# Side-chain replacements in a minibinder against a bacterial PIN domain-containing protein

Our target is a bacterial PIN domain-containing protein: MFDLSKYDGSAGFLVDTNVWIDCMDPDSRWHVWSVDQLQICSEQAPLHVNLVIYTELLIPGPDIDALDAMLDVYDTLRSPLPWSCAGLAAQAFLSYRQSGGTRLVPLPDFYIGAHAAAANLSVLSRDLRPYRSHFPRLRCIGPGAEGGPGAP

Our starting minibinder: MFADIERFFRETGASDRVVEVFRRFKDRFAGVGESAVMHEDLVLFLASLFSVVRDELEETGSEAVLEFGRKLKKFFNYLVRNARKFGMKIS

Modelled complex:
């Protein structure tokens, strides 16, 4: 069983899909923010993506060589989801269902939040609402706010 | 943009191998001009510069190469951050 009592988010940053998309889109109103946050975070600790995030990045049909190059410039680690995510993601999904959610399978955000919790990673995202709702101890970096419960 | 890259290389002392990557990049646009450079082209070009710098660091262990790499990373962020001002689009 994983023990969240030692969680402080210090091992690195799990960078959510929307940040990468906005970084690669000069016309996004979040372009400058995303590029700046990637630079700032990469100077503090390793950046991570996982299979869920990478899959979401492929759905719009990007230039895959350019996507991979962007990840490589930041030395981004392609990190597997640890099996310990399963309990955390299942709890998030059950809480979602108890609150009236209608999806029959866990949403990607549950796995992203679970991965960050299990691997002691902070989450960098333009939209912190899914993570704050289901992972209250998670350290999150987003627009207009730094950190969450457990932040320094 | 090409002028910004040339100034950066001059000011930071870019190696001959780095300058050659840029020459090849410029040659791809010689007939159409730098206004044809897409965001993806810029990202791929800059990543190839990092590849050369990594090779040079492995070969030499040079502190000057390491410092150039740090400056290049900041310059990369500057160019990508300002991509809209350079008129770049995604394909």
């Amino acid at each position: 069983m994983f023990d969240l009592s030692k969680y402080d988010g210090s091992a690195g940053f799990l960078v959510d899909t929307n940040v990468w998309i906005d970084c690669m889109d000069p016309d996004s109103r979040w372009h400058v923010w995303s590029v700046d946050q990637l630079q700032i975070c990469s100077e503090q600790a390793p950046l991570h993506v996982n299979l869920v995030i990478y899959t979401e990045l492929l759905i719009p049909g990007p230039d895959i060589d350019a996507l991979d190059a962007m990840l490589d410039v930041y030395d981004t680690l392609r990190s597997p989801l640890p099996w310990s995510c399963a309990g955390l993601a299942a709890q998030a999904f059950l809480s979602y269902r108890q609150s009236g959610g209608t999806r029959l399978v866990p949403l990607p955000d549950f796995y992203i939040g679970a991965h960050a919790a299990a691997a002691n990673l902070s989450v960098l995202s333009r939209d912190l609402r899914p993570y704050r709702s289901h992972f209250p101890r998670l350290r999150c970096i987003g627009p207009g706010a730094e950190g969450g419960p457990g932040a320094p | 943009m090409f002028a910004d890259i040339e100034r950066f290389f001059r000011e930071t002392g870019a190696s001959d191998r780095v300058v050659e990557v840029f020459r090849r990049f410029k040659d791809r646009f010689a007939g159409v001009g730098e206004s044809a450079v897409m965001h993806e082209d810029l990202v791929l070009f800059l990543a190839s510069l990092f590849s050369v710098v990594r090779d040079e660091l492995e070969e030499t262990g040079s502190e000057a190469v390491l410092e150039f790499g740090r400056k290049l990373k900041k310059f990369f962020n500057y160019l990508v951050r300002n991509a809209r001002k350079f008129g770049m689009k995604i394909s």

Every structure and every effect on binding here comes from computation, not from experiment.

## Binder arginines and target aspartates

We begin with Arg81Asn, in binder helix 4. The arginine lies against target Val32, Val35 and Asp36, forming a salt bridge with the aspartate. Predicted affinity drops sharply relative to the starting design, which remains our baseline, the best design so far. The variant cannot be placed reliably on the target, but a short, neutral asparagine presumably supplies neither the reach nor the charge.

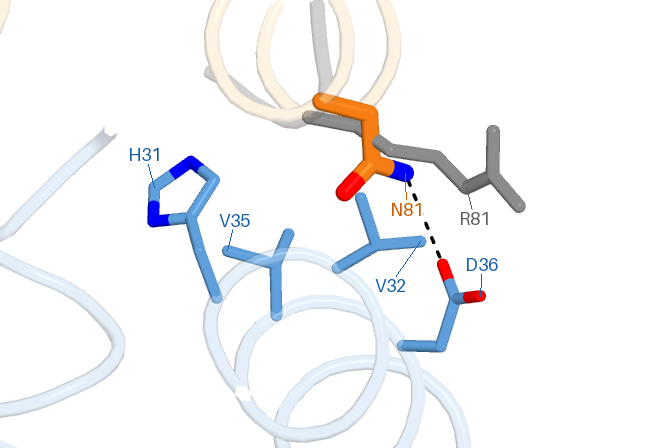
Arg81Asn, with the old side chain in gray, the new in orange, and target His31, Val32, Val35 and Asp36 in blue. In every panel, a dashed line is a polar contact in that particular model; a bond that most other predictions lack is treated as absent in the text.

Next is Arg54His, in helix 3. This arginine hydrogen-bonds to the backbone of target Asp72 and pairs with Asp75. The variant is predicted to leave the binder less able to bind. Its pose is uncertain too, so we can only infer that the mostly uncharged histidine gives up the salt bridge.

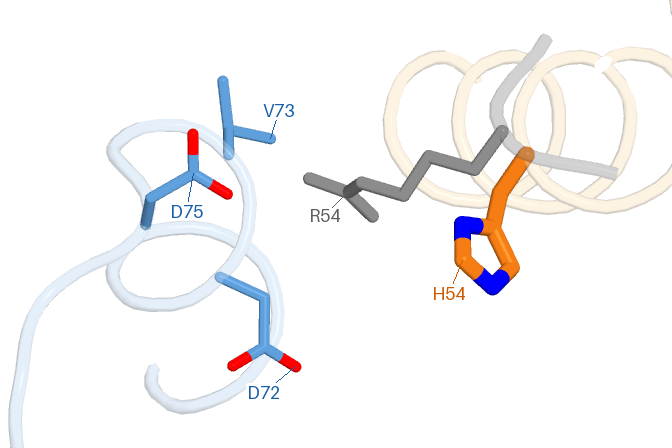
Arg54His beside target Asp72, Val73 and Asp75.

## Helix 3 and the target's methionines

His39Val replaces a ring that rests on target Met24 and Pro26. Computed binding trails far behind the baseline's. We have no dependable pose to inspect, though valine may simply be too short to reach this patch.

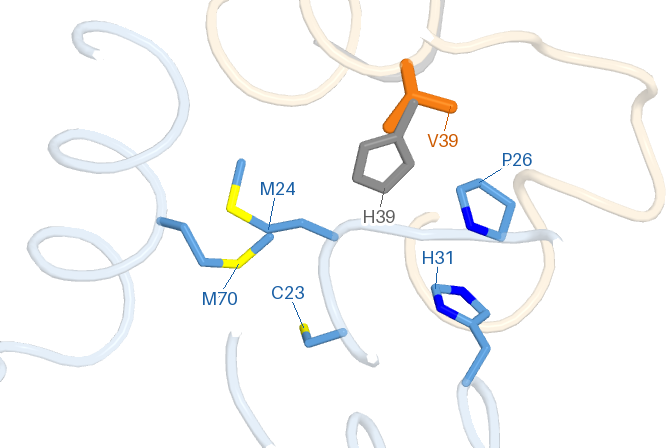
His39Val, laid onto the earlier design's pose, near target Met24, Pro26 and Met70.

One helical turn along, Val43Phe changes a residue that touches target Met70. It is predicted to be a large improvement, and it enters the baseline. The phenylalanine still touches Met70, while binder His39 gains a hydrogen bond to the target's Met24 backbone and binder Asn77 loses one to target Tyr74. The larger ring probably fills hydrophobic space that valine leaves empty.

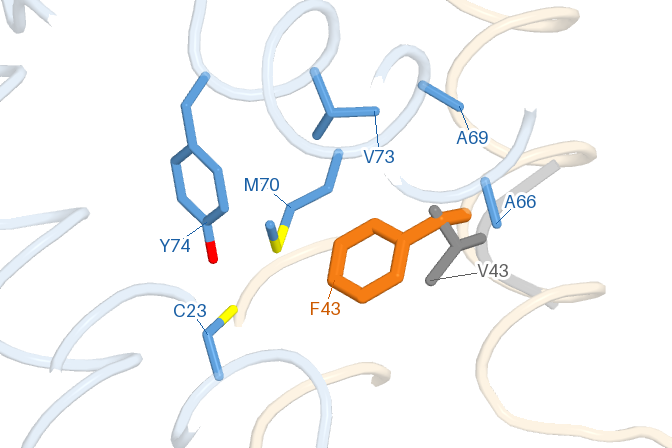
Val43Phe among target Ala66, Ala69, Met70 and Val73.

## Along helix 4 and its neighbors

Asn77Arg changes a side chain that leans on target Gln39 and hydrogen-bonds to it. Now, with this replacement, modelled binding gets better, and we carry it forward. The arginine lies along target Val73 and Tyr74, bonds to the Val73 backbone and forms a salt bridge with Asp75. Its longer reach seems to bring more of the target into play.

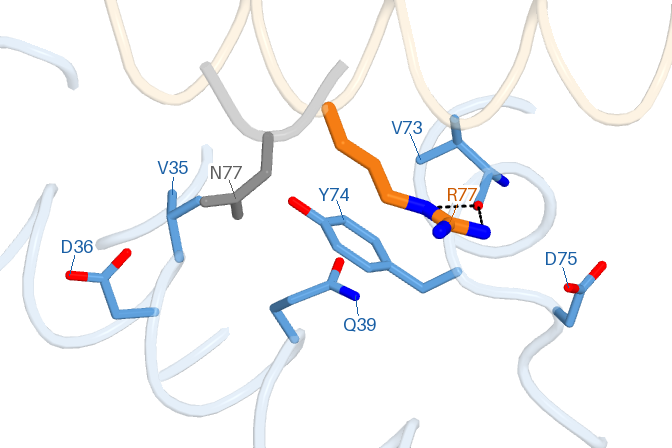
Asn77Arg with target Gln39, Val73, Tyr74 and Asp75.

Arg84Val replaces an arginine that hydrogen-bonds to the backbone of target Pro26. Predicted affinity decreases relative to the baseline. Valine does sit against Pro26, but a small, greasy group is probably a poorer partner for a target loop that carries Asp25 and Asp27.

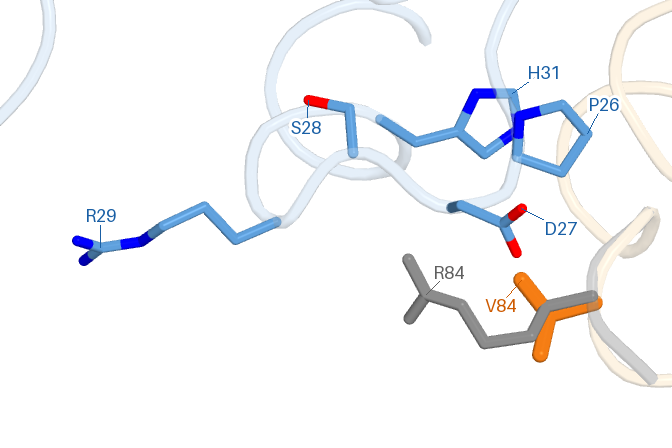
Arg84Val near target Pro26, Asp27 and His31.

With Arg77Tyr we return to the arginine that engages target Val73, Tyr74 and Asp75. The variant is expected to leave the binder about as able to bind, so Arg77 stays. Tyrosine contacts target Gln39 and Tyr74 and hydrogen-bonds to Ser42. The salt bridge therefore looks dispensable here, provided a large side chain finds other partners.

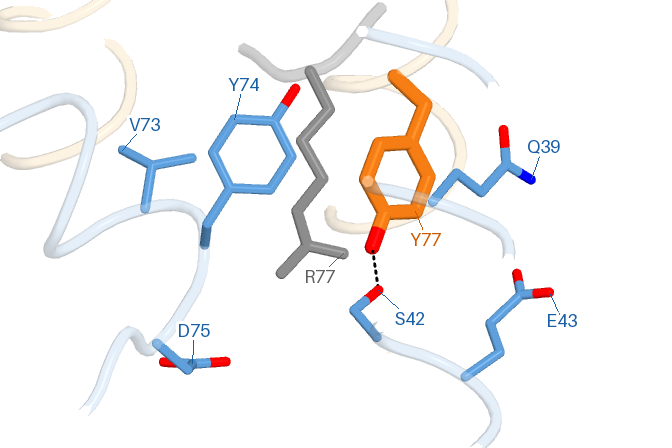
Arg77Tyr with target Gln39, Ser42, Tyr74 and Asp75.

This round pairs Leu46Gly with Lys73His. The leucine, in helix 3, covers target Ala69 and Val73; the lysine, in helix 4, touches that same valine and pairs with target Asp75. Predicted binding falls far short of the baseline's. Both new residues merely graze the target, and the lysine's salt bridge is gone. Glycine may also loosen the helix, but we cannot divide the cost between the two.

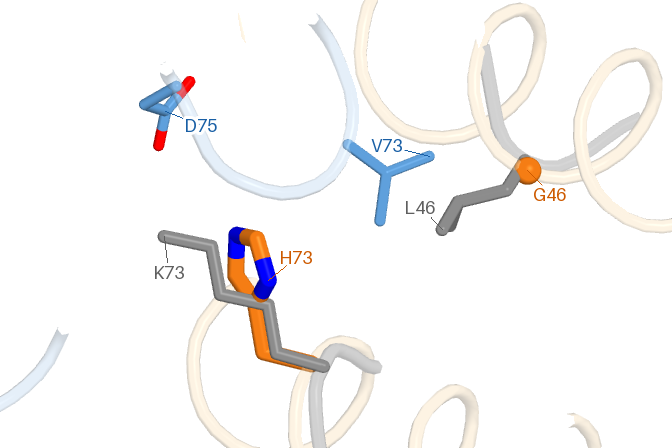
Leu46Gly and Lys73His near target Val73 and Asp75, with the old binder laid onto the new pose.

Glu67Arg reverses a charge at a helix 4 position with no lasting contact with the target. The prediction is a wash, and we keep the glutamate. Arginine finds no steady partner either, probably because it sits too far from the interface.

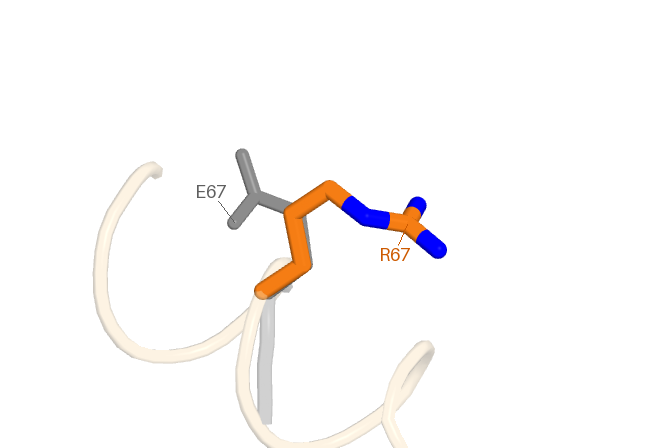
Glu67Arg, with no target residue close enough to draw.

## The hydrophobic face and its acidic rim

His39Phe revisits the histidine, which in the current baseline rests on target Met24. When it comes to this replacement, computed binding stays about where it is, and the baseline stands. Phenylalanine reaches target Met24, Pro26 and Met70, so notice that touching more residues need not bring a gain.

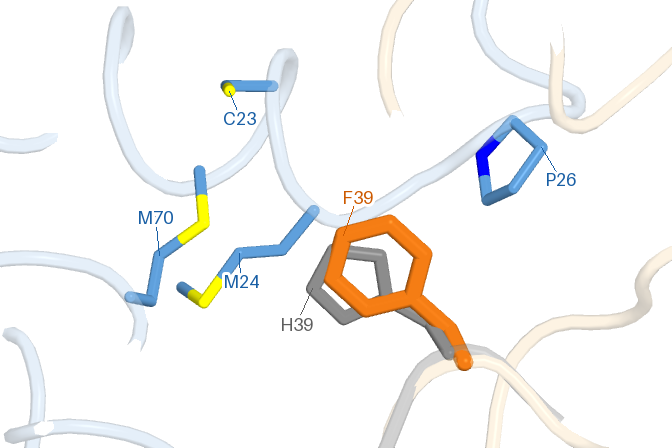
His39Phe beside target Met24, Pro26 and Met70.

Now take Glu40Arg together with Leu44Trp. Both original residues touch target Asp63 and Ala66, and the glutamate also hydrogen-bonds to the Asp63 backbone. Modelled affinity falls steeply from the baseline. Arginine makes no lasting contact, despite the aspartates nearby, and tryptophan keeps only Asp63. Binder Phe43 also loses its hold on target Ala69 and Val73, suggesting that the bulky pair disturbs how helix 3 sits.

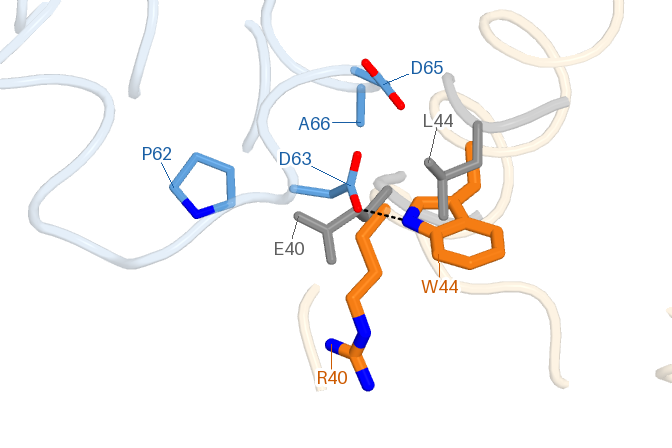
Glu40Arg and Leu44Trp with target Pro62, Asp63, Asp65 and Ala66.

Phe76Tyr adds a hydroxyl to a helix 4 ring that only brushes target Val73. We expect this variant to bind less well than the baseline. Tyrosine brushes Val73 in the same way, and binder Arg77 even gains a hydrogen bond to target Gln39, so the contacts don't explain the loss.

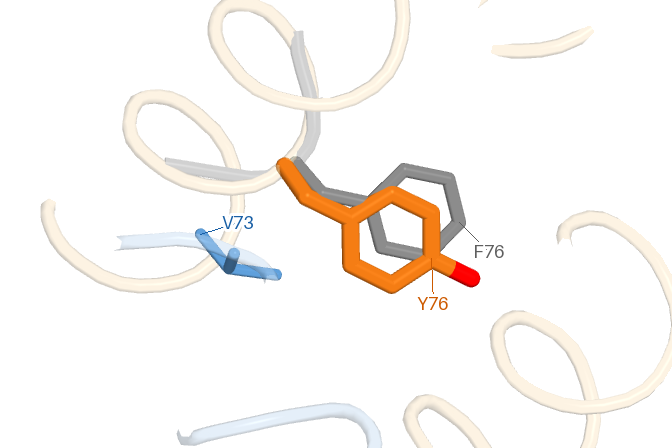
Phe76Tyr beside target Val73.

Phe50Met swaps out a helix 3 ring that lies against target Ala69. In the prediction, binding lags far behind the baseline's. Methionine holds no steady contact, and binder Ala47 parts from target Asp65. A broad, rigid ring may cover this surface in a way that a flexible chain cannot.

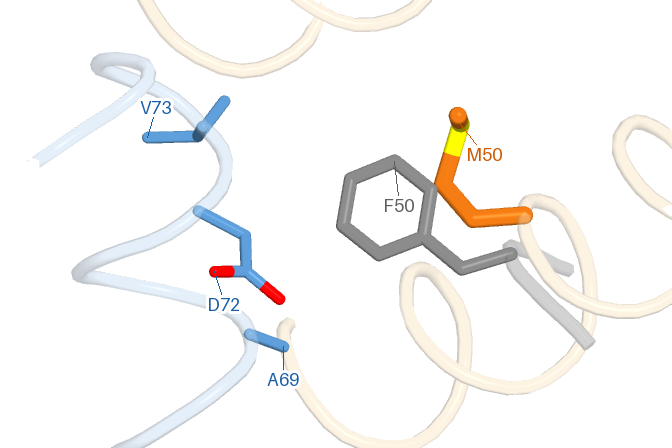
Phe50Met with target Ala69, Asp72 and Val73.

## Facing the target's loops

Arg84Lys keeps the positive charge at the position that bonds to the backbone of target Pro26. It is predicted to make little difference, and Arg84 remains. Lysine only skims target Pro26 and Asp27. Set beside the valine result, this suggests that a long, positive side chain matters more than that particular hydrogen bond.

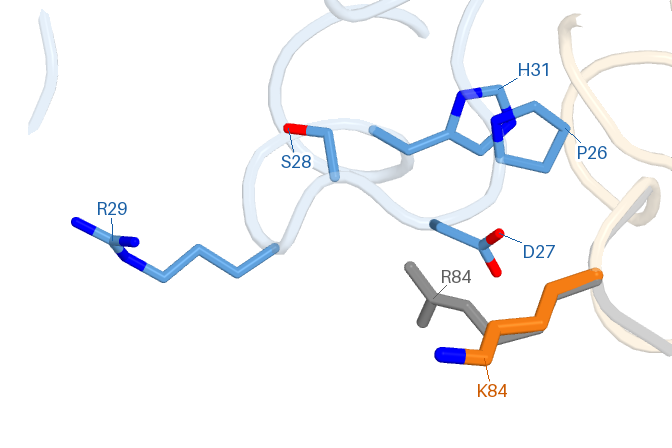
Arg84Lys near target Pro26, Asp27 and Ser28.

Lys73Arg makes the opposite swap, at the lysine that touches target Val73 and pairs with Asp75. Here, modelled binding gets much worse than the baseline's. Arginine keeps both interactions, so the contacts offer no explanation. Evidently, preserving the charge is no guarantee.

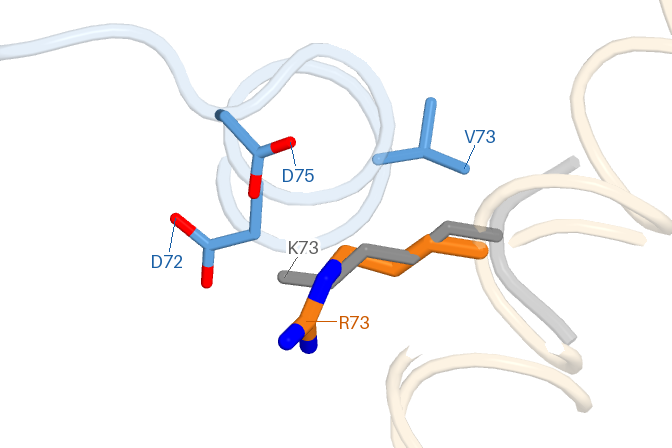
Lys73Arg with target Asp72, Val73 and Asp75.

His39Met comes together with Ile90Pro. The histidine rests on target Met24, and the isoleucine, in a binder loop, on target Asp25. Predicted affinity increases, and both replacements join the baseline. Each new residue keeps its predecessor's partner and adds target Pro26. Elsewhere, binder Phe50 picks up target Val73, and binder Arg77 bonds to target Gln39. A snugger fit around Pro26 may be the reason, though we cannot credit either replacement alone.

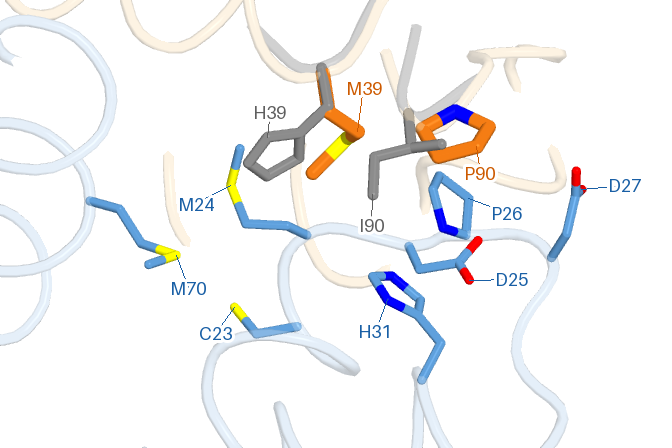
His39Met and Ile90Pro around target Met24, Asp25, Pro26 and Asp27.

Met88Leu changes a binder loop residue in glancing contact with target Pro26. The variant is predicted to bind about as well as the baseline, so we keep Met88. Binder Pro90 gains a contact with target Asp27, but leucine itself stays at the margin, which probably explains why so little changes.

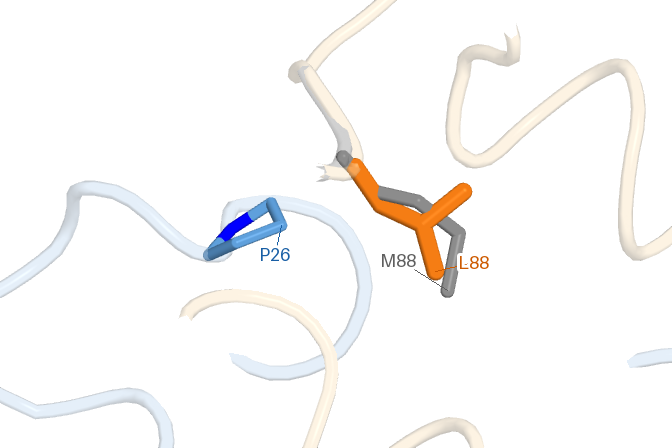
Met88Leu beside target Pro26.

## The interface as a whole

Our best design carries His39Met, Val43Phe, Asn77Arg and Ile90Pro. It is predicted to bind far better than the start, with a confidently modelled interface.

Its sequence: MFADIERFFRETGASDRVVEVFRRFKDRFAGVGESAVMMEDLFLFLASLFSVVRDELEETGSEAVLEFGRKLKKFFRYLVRNARKFGMKPS

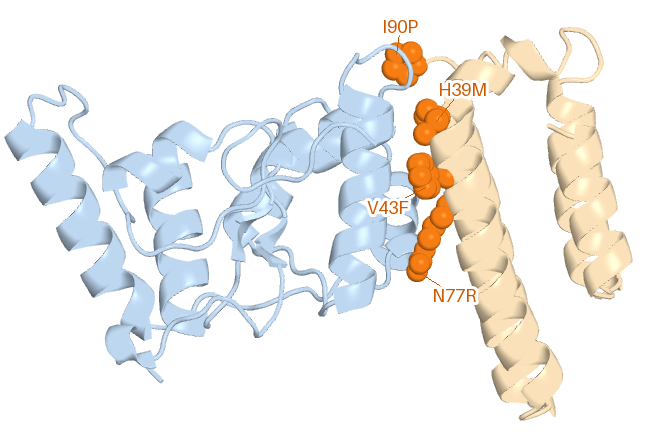
The final complex, with the target in pale blue, the binder in pale orange and the side chains that differ from the start as orange spheres.

So what does this target want? The predictions favor a hydrophobic helix 3 over target Ala66, Ala69, Met70 and Val73, with phenylalanines at binder positions 43 and 50. They favor keeping binder Glu40, Leu44 and Leu46, although these are changed only in paired replacements. Facing target Met24 through Pro26, they prefer the combination of binder Met39 and Pro90; histidine and phenylalanine perform alike at 39.

On helix 4, they favor long side chains that reach polar partners: binder Arg81 for target Asp36, binder Lys73 for target Asp75, arginine or tyrosine at 77, and arginine or lysine at 84.

They argue against valine at binder positions 39 and 84, methionine at 50, arginine at 73, tyrosine at 76, asparagine at 81 and, at least in the starting design, histidine at 54. They also disfavor Arg40 with Trp44, and Gly46 with His73. In short, the predictions reward a well-filled hydrophobic center, with long, mostly positive side chains along its acidic edge.